Student: An arginine in one of the target's loops faces two glutamates on the binder. What are these proteins?

Tutor: The target is a TIGR01244 family phosphatase from Phyllobacteriaceae, possibly just one domain. The binder is a nanobody, numbered sequentially along its chain. Every structure and outcome here is computed by modelling the interface, not measured.

Student: The target sequence is: MDIKYIAADVAVCGQISQADIAALRAQGFKSLICNRPDGESADQVDAEDIRSVAVAAGLEFRFIPVSPATGITPDNLQNTIDALEELPRPIFAYCRSGARSANLYQAAVMRGARP

The starting binder, our first incumbent, is: QVQLVESGGGPVEAGGSLRLSCAASGRTLNDYGLAWFRQAPGKEREFLSVLLWLLGFTSIADSVKGRFTMSRDPAKITVYLQMNGLKPEDTAVYYCAAVEVANFWLAEEGKGYYDWGQGTQVTVSS

Folding the sequences together gives this model.
Amino acid sequence: MDIKYIAADVAVCGQISQADIAALRAQGFKSLICNRPDGESADQVDAEDIRSVAVAAGLEFRFIPVSPATGITPDNLQNTIDALEELPRPIFAYCRSGARSANLYQAAVMRGARP
Amino acid sequence: QVQLVESGGGPVEAGGSLRLSCAASGRTLNDYGLAWFRQAPGKEREFLSVLLWLLGFTSIADSVKGRFTMSRDPAKITVYLQMNGLKPEDTAVYYCAAVEVANFWLAEEGKGYYDWGQGTQVTVSS
Repeated sequence: MDIKYIAADVAVCGQISQADIAALRAQGFKSLICNRPDGESADQVDAEDIRSVAVAAGLEFRFIPVSPATGITPDNLQNTIDALEELPRPIFAYCRSGARSANLYQAAVMRGARP
Repeated sequence: QVQLVESGGGPVEAGGSLRLSCAASGRTLNDYGLAWFRQAPGKEREFLSVLLWLLGFTSIADSVKGRFTMSRDPAKITVYLQMNGLKPEDTAVYYCAAVEVANFWLAEEGKGYYDWGQGTQVTVSS
């Protein structure tokens, strides 16, 4: 995993697998956000399979997909604002590369979300 | 419009390193990402990396991951491409480009770019 902090307690990353959850917990992350819609590549682990392992490990989980076709929408923006207010920190967000996760975070903070 | 000026290209021996610079001006960059592309003779333009200016987040193409890194200097309003372990196959014109934040996730697909620099030549000898 190539984890990149975009704020003191918010990090982004590319696609992860179930095997990565133990490492994320060990690094002190309390919450995961999946920003990647299912089915973008054949080797992608579905969001539900990540959620299942994350929750079993004691992490909070949100699925807030950003489709390349539709981008940032009122719904995924509002859900991200809510997640940044509600989720225990530190927060780890992922998509294919981390780019959508970083962009959605920036858009949410610009709309007044908690950094 | 974002104005972009690349520099730092030139000849280099295989296995060597170069650092490219792209100085930006003309607009506040908070709503932009900056990217590096290259184009080898007879080939299509290839995405290398993109940086989201405000947050400093970077993404880099798998083909150059581990050898190339992208960074910025906010004081100089400049992004860099550090290229290590250069191979003859890296010989190309390297371009800097700007993309709006609204299109940032398209950057890795080579889409959404609207302002381009003139490019800088990198030539890697064997």

Is the binder mutation Thr58Pro favourable or unfavourable for binding?

Tutor: Thr58, in CDR2, hydrogen-bonds to the target's Lys4, including through its backbone. The mutation is predicted to be strongly unfavourable, leaving no reliable binding arrangement. Proline lacks an amide hydrogen and restricts the backbone, which probably disrupts that pairing.

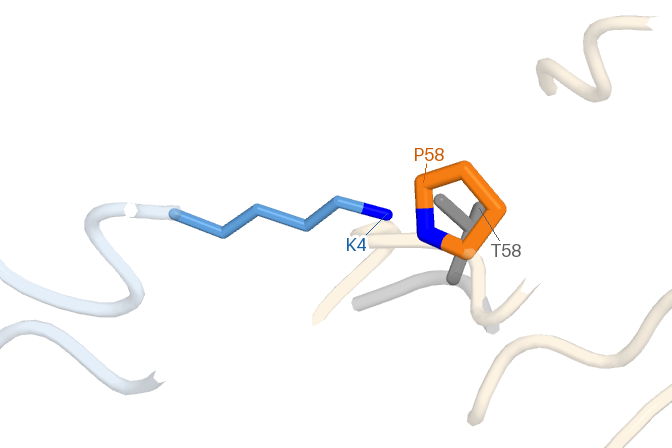
Thr58Pro, overlaid on the earlier pose near Lys4, with the old side chain gray, the new orange and target residues blue. Dashes in these pictures mark polar contacts in a single prediction; a bond that most other predictions lack is treated as absent in the text.

Student: Does Asn30Gly make it a weaker binder?

Tutor: Asn30, in CDR1, makes a backbone hydrogen bond to the target's Gln106. The prediction is stronger, in fact, and this design becomes the incumbent. Glycine keeps the bond, so the side chain seems dispensable, and the binder's Trp105 gains contact with the target's Ala99.

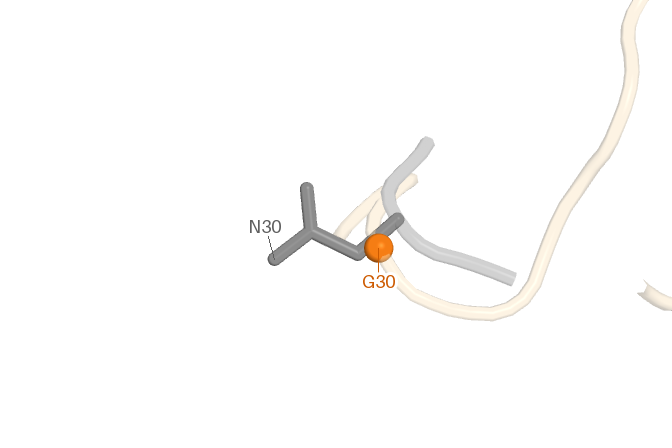
Asn30Gly, with no target residue near enough to draw.

Student: Does Leu55Thr reduce the binder's hold?

Tutor: Leu55, in CDR2, rests against the target's Ile6, Tyr105 and Gln106. Yes, the predicted hold falls sharply, and no convincing complex emerges. Threonine is shorter and more polar, so it probably cannot fill this largely hydrophobic patch.

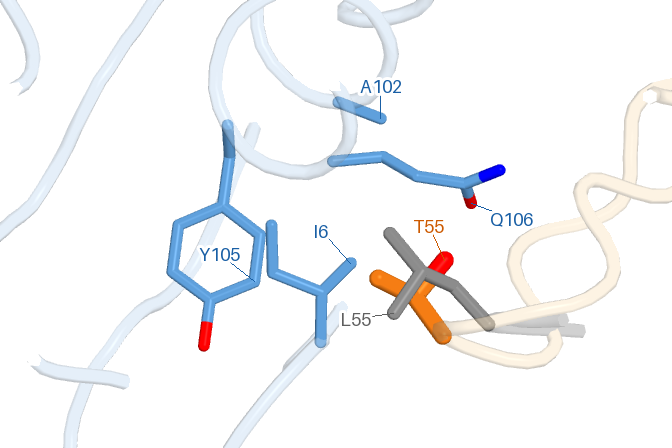
Leu55Thr beside the target's Ile6, Ala102, Tyr105 and Gln106.

Student: With Asp31Pro, would the complex be more or less stable?

Tutor: Asp31, in CDR1, only grazes the target's Met110. The complex is expected to be much less stable, and its arrangement becomes uncertain. So faint a contact hardly explains that; proline may distort the loop.

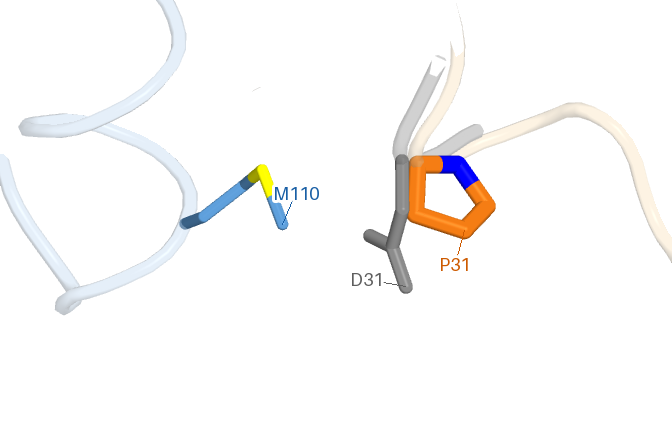
Asp31Pro near the target's Met110.

Student: Are Leu52Ile and Phe57Tyr together favourable?

Tutor: Both lie in CDR2. Leu52 touches the target's Ala102 and Gln106, while Phe57 nestles among its Lys4, Val12, Gly98, Ala99 and Ala102. The pair is predicted to be highly unfavourable, with no dependable placement. Branching nearer the backbone or burying a hydroxyl could spoil the fit, but I cannot separate them.

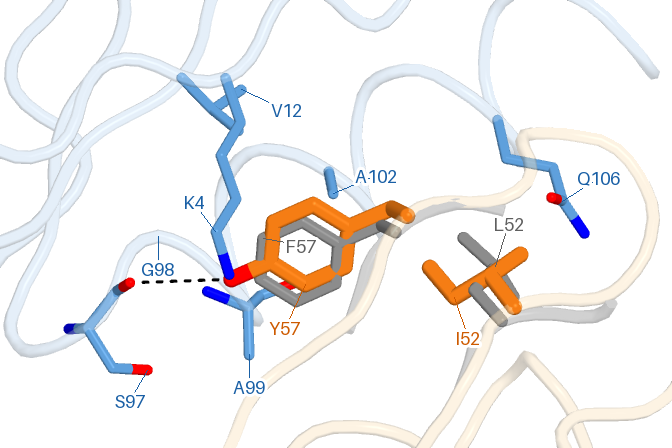
Leu52Ile and Phe57Tyr among target residues including Lys4, Val12, Ala102 and Gln106.

Student: Do Asp31Ser and Phe57Trp weaken binding?

Tutor: They replace the residue grazing Met110 and the ring in that same pocket. Yes, the modelled binding is weaker. Ser31 makes no lasting contact, and Trp57 trades the target's Val12 for Ile6. The binder shifts: its Trp105 leaves the target's Ala99 and Asn103, and its Glu108 loses the salt bridge to Arg96. The larger ring may push it aside, though the serine could contribute.

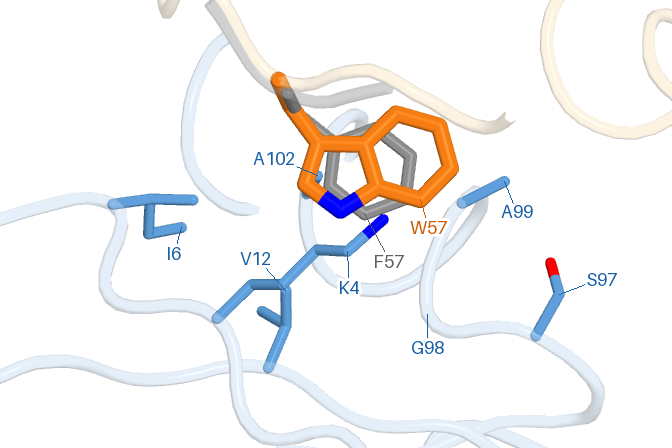
Phe57Trp with target residues including Lys4, Ile6, Val12 and Ala102.

Student: Does Leu55Phe loosen the hold?

Tutor: This is again the leucine against the target's Ile6, Tyr105 and Gln106. Yes, the computed hold is greatly reduced, with no credible docking. Since both threonine and phenylalanine fare badly, I infer that shape matters here, beyond being hydrophobic.

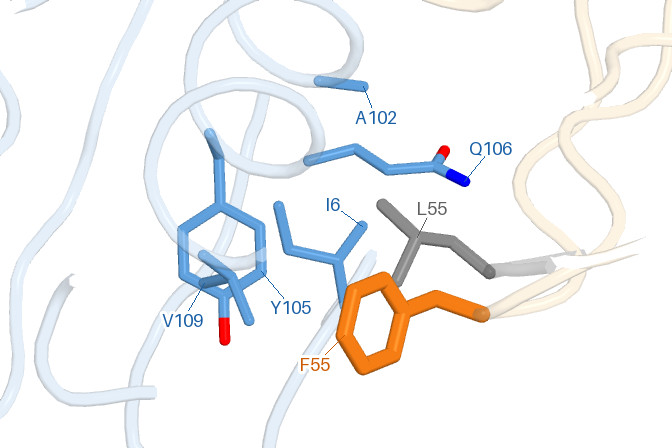
Leu55Phe beside the target's Ile6, Ala102, Tyr105, Gln106 and Val109.

Student: What would Leu52Tyr do to the complex's stability?

Tutor: Leu52 lies against the target's helix at Ala102 and Gln106. The complex is predicted to be far less stable, and the binder finds no clear position. Tyrosine is probably too bulky for a space that leucine fits closely.

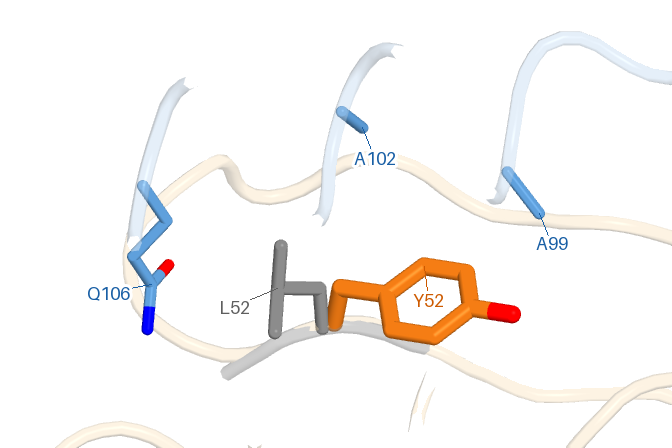
Leu52Tyr, overlaid on the earlier pose near the target's Ala99, Ala102 and Gln106.

Student: Is Gly56Asn favourable or unfavourable?

Tutor: Gly56, between Leu55 and Phe57 in CDR2, has no consistent target contact. The mutation is predicted to be strongly favourable, and joins Gly30 in the incumbent. Asn56 makes no lasting contact either, although the binder's Trp105 now reaches the target's Ser67. The contacts do not explain so large a gain; asparagine suits many turns and might steady this loop.

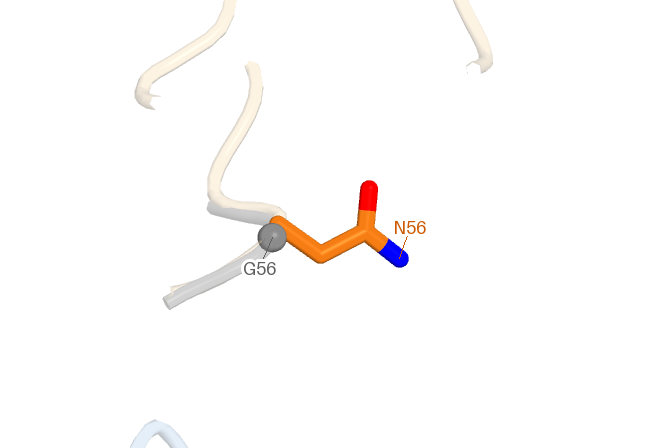
Gly56Asn, with no target residue within drawing range.

Student: Do Gly33Ala and Tyr113Lys give a weaker binder?

Tutor: Neither Gly33 in CDR1 nor Tyr113 in CDR3 regularly touches the target. The design is predicted to bind more strongly, so both enter the incumbent. The new residues also stay clear, and the binder's Leu55 loses a contact with the target's Ala102. That doesn't account for the gain, and neither mutation can be credited alone.

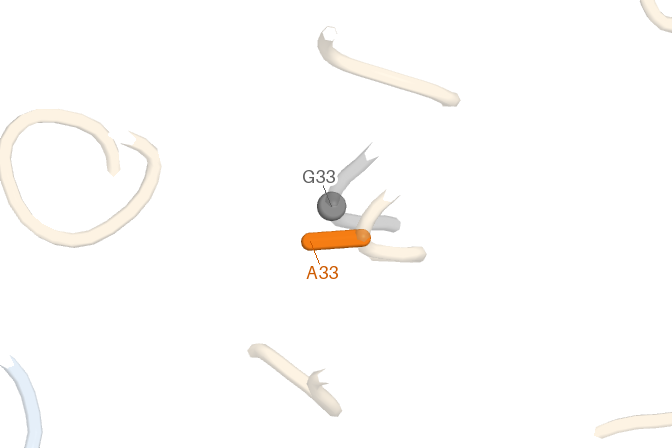
Gly33Ala, with no target residue close enough to show.

Student: Is the hold reduced by Trp105Gln?

Tutor: Trp105, in CDR3, spans the target's loop residues Val66, Ser67 and Pro68 and helix residues Ala99, Arg100 and Asn103. Yes, the expected hold is much reduced. Glutamine merely brushes Pro68 and Gly71, and the binder's own Asn103 loses its contacts with the target's Gly71 and Ile72. A few contacts appear elsewhere, but apparently cannot replace the broad, flat ring.

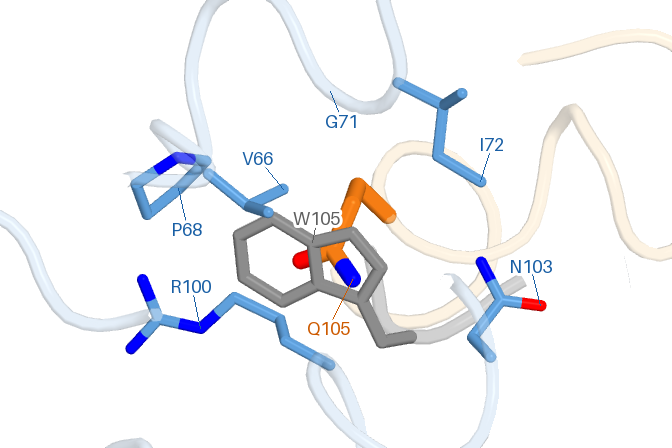
Trp105Gln, with the old binder overlaid on the new pose, near target residues including Pro68, Gly71, Arg100 and Asn103.

Student: Would Leu54Phe with Leu106Ile make the complex more or less stable?

Tutor: Leu54, in CDR2, leans on the target's Gln106, and the binder's Leu106, in CDR3, just skims Pro68. Much less stable, the prediction says. Phe54 still meets Gln106, while Ile106 has no persistent contact. Despite gains elsewhere, the binder's Leu52 leaves the target's Gln106 and its Leu55 leaves Ile6. The ring may unsettle CDR2, but either mutation could be responsible.

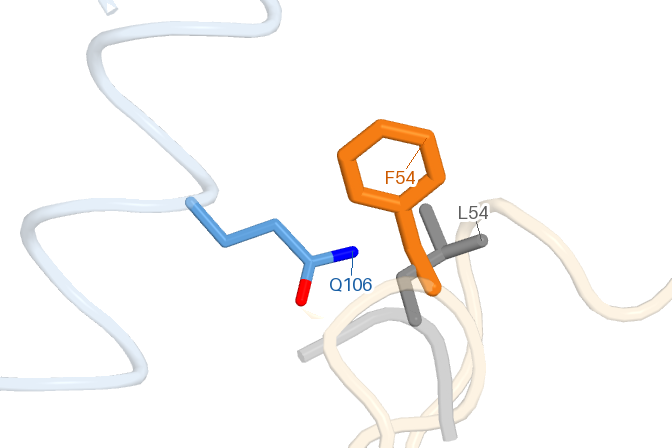
Leu54Phe beside the target's Gln106.

Student: Are Leu55Gly and Lys111Arg favourable for binding?

Tutor: Leu55 covers the target's Ile6 patch, whereas Lys111, in CDR3, makes no regular contact. The pair is computed to be very unfavourable, with no trustworthy complex. Emptying the patch is the likelier cause, given the other Leu55 designs, though the arginine is not tested alone.

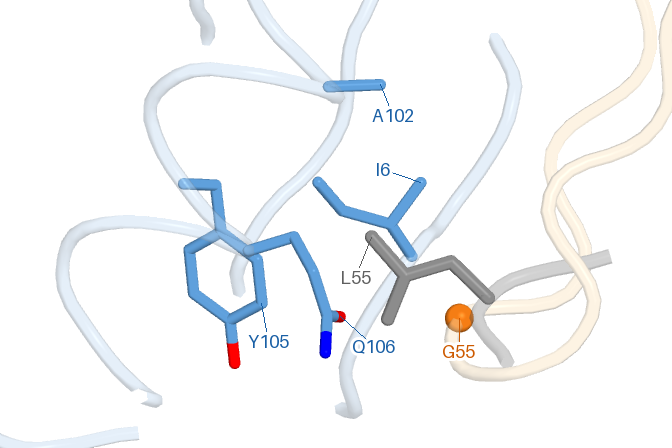
Leu55Gly near the target's Ile6, Ala102, Tyr105 and Gln106.

Student: Does Leu55Thr weaken the present incumbent?

Tutor: Leu55 still touches the target's Ile6, Tyr105 and Gln106. Yes, predicted binding is far weaker, again without a reliable arrangement. The mutations adopted since the earlier attempt apparently do not relieve the need for leucine.

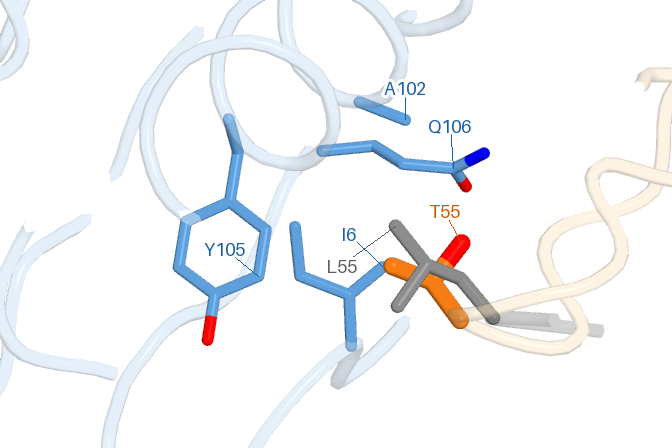
Leu55Thr in this design, beside the target's Ile6, Ala102, Tyr105 and Gln106.

Student: Do Leu54Ser and Trp105Tyr reduce the hold?

Tutor: Leu54 rests on the target's Gln106, and Trp105 bridges its loop and helix. Yes, the modelled hold drops greatly. Ser54 hydrogen-bonds to Gln106. Tyr105 keeps the helix contacts but loses Val66, Ser67 and Pro68, and the binder's Asn103 loses its hydrogen bonds to the target. The smaller ring probably cannot span the gap, though the serine may share the blame.

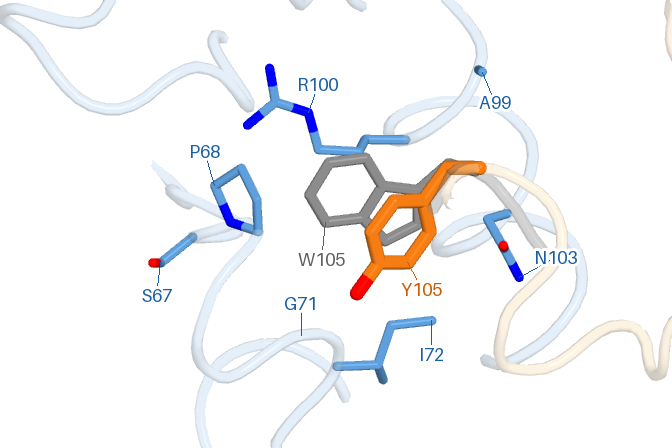
Trp105Tyr among target residues including Ser67, Pro68, Ala99, Arg100 and Asn103.

Student: Which design is best overall?

Tutor: The one carrying Asn30Gly, Gly33Ala, Gly56Asn and Tyr113Lys. It has a confidently modelled interface and is predicted to bind far better than the start.

Its sequence is: QVQLVESGGGPVEAGGSLRLSCAASGRTLGDYALAWFRQAPGKEREFLSVLLWLLNFTSIADSVKGRFTMSRDPAKITVYLQMNGLKPEDTAVYYCAAVEVANFWLAEEGKGKYDWGQGTQVTVSS

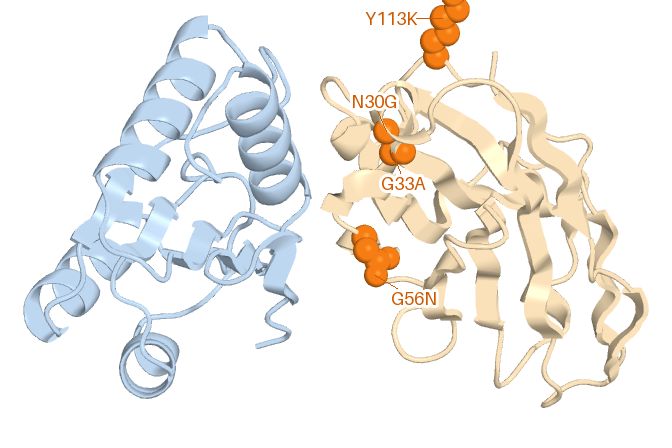
The final complex, with the target pale blue, the binder pale orange and side chains that differ from the start as orange spheres.

Student: So what does this target want from a binder?

Tutor: The predictions favour close-fitting hydrophobic side chains in CDR2: leucines at 52, 54 and 55 against the target's helix and Ile6, and phenylalanine at 57 beside its Val12. Thr58 adds a backbone bond to Lys4.

In CDR3, they favour tryptophan at 105, bridging loop and helix. The best design also hydrogen-bonds to the target's Asn103 through the backbones of Val101, Asn103 and Phe104, and pairs Glu108 with the target's Arg96, though those positions go untested.

They disfavour proline at 31 or 58, resizing Leu55, tyrosine at 52 and shrinking Trp105. Evidence against changing Leu54 or Phe57 comes only from paired mutations. The predicted gains come from keeping this core and changing residues whose side chains make no steady contact with the target.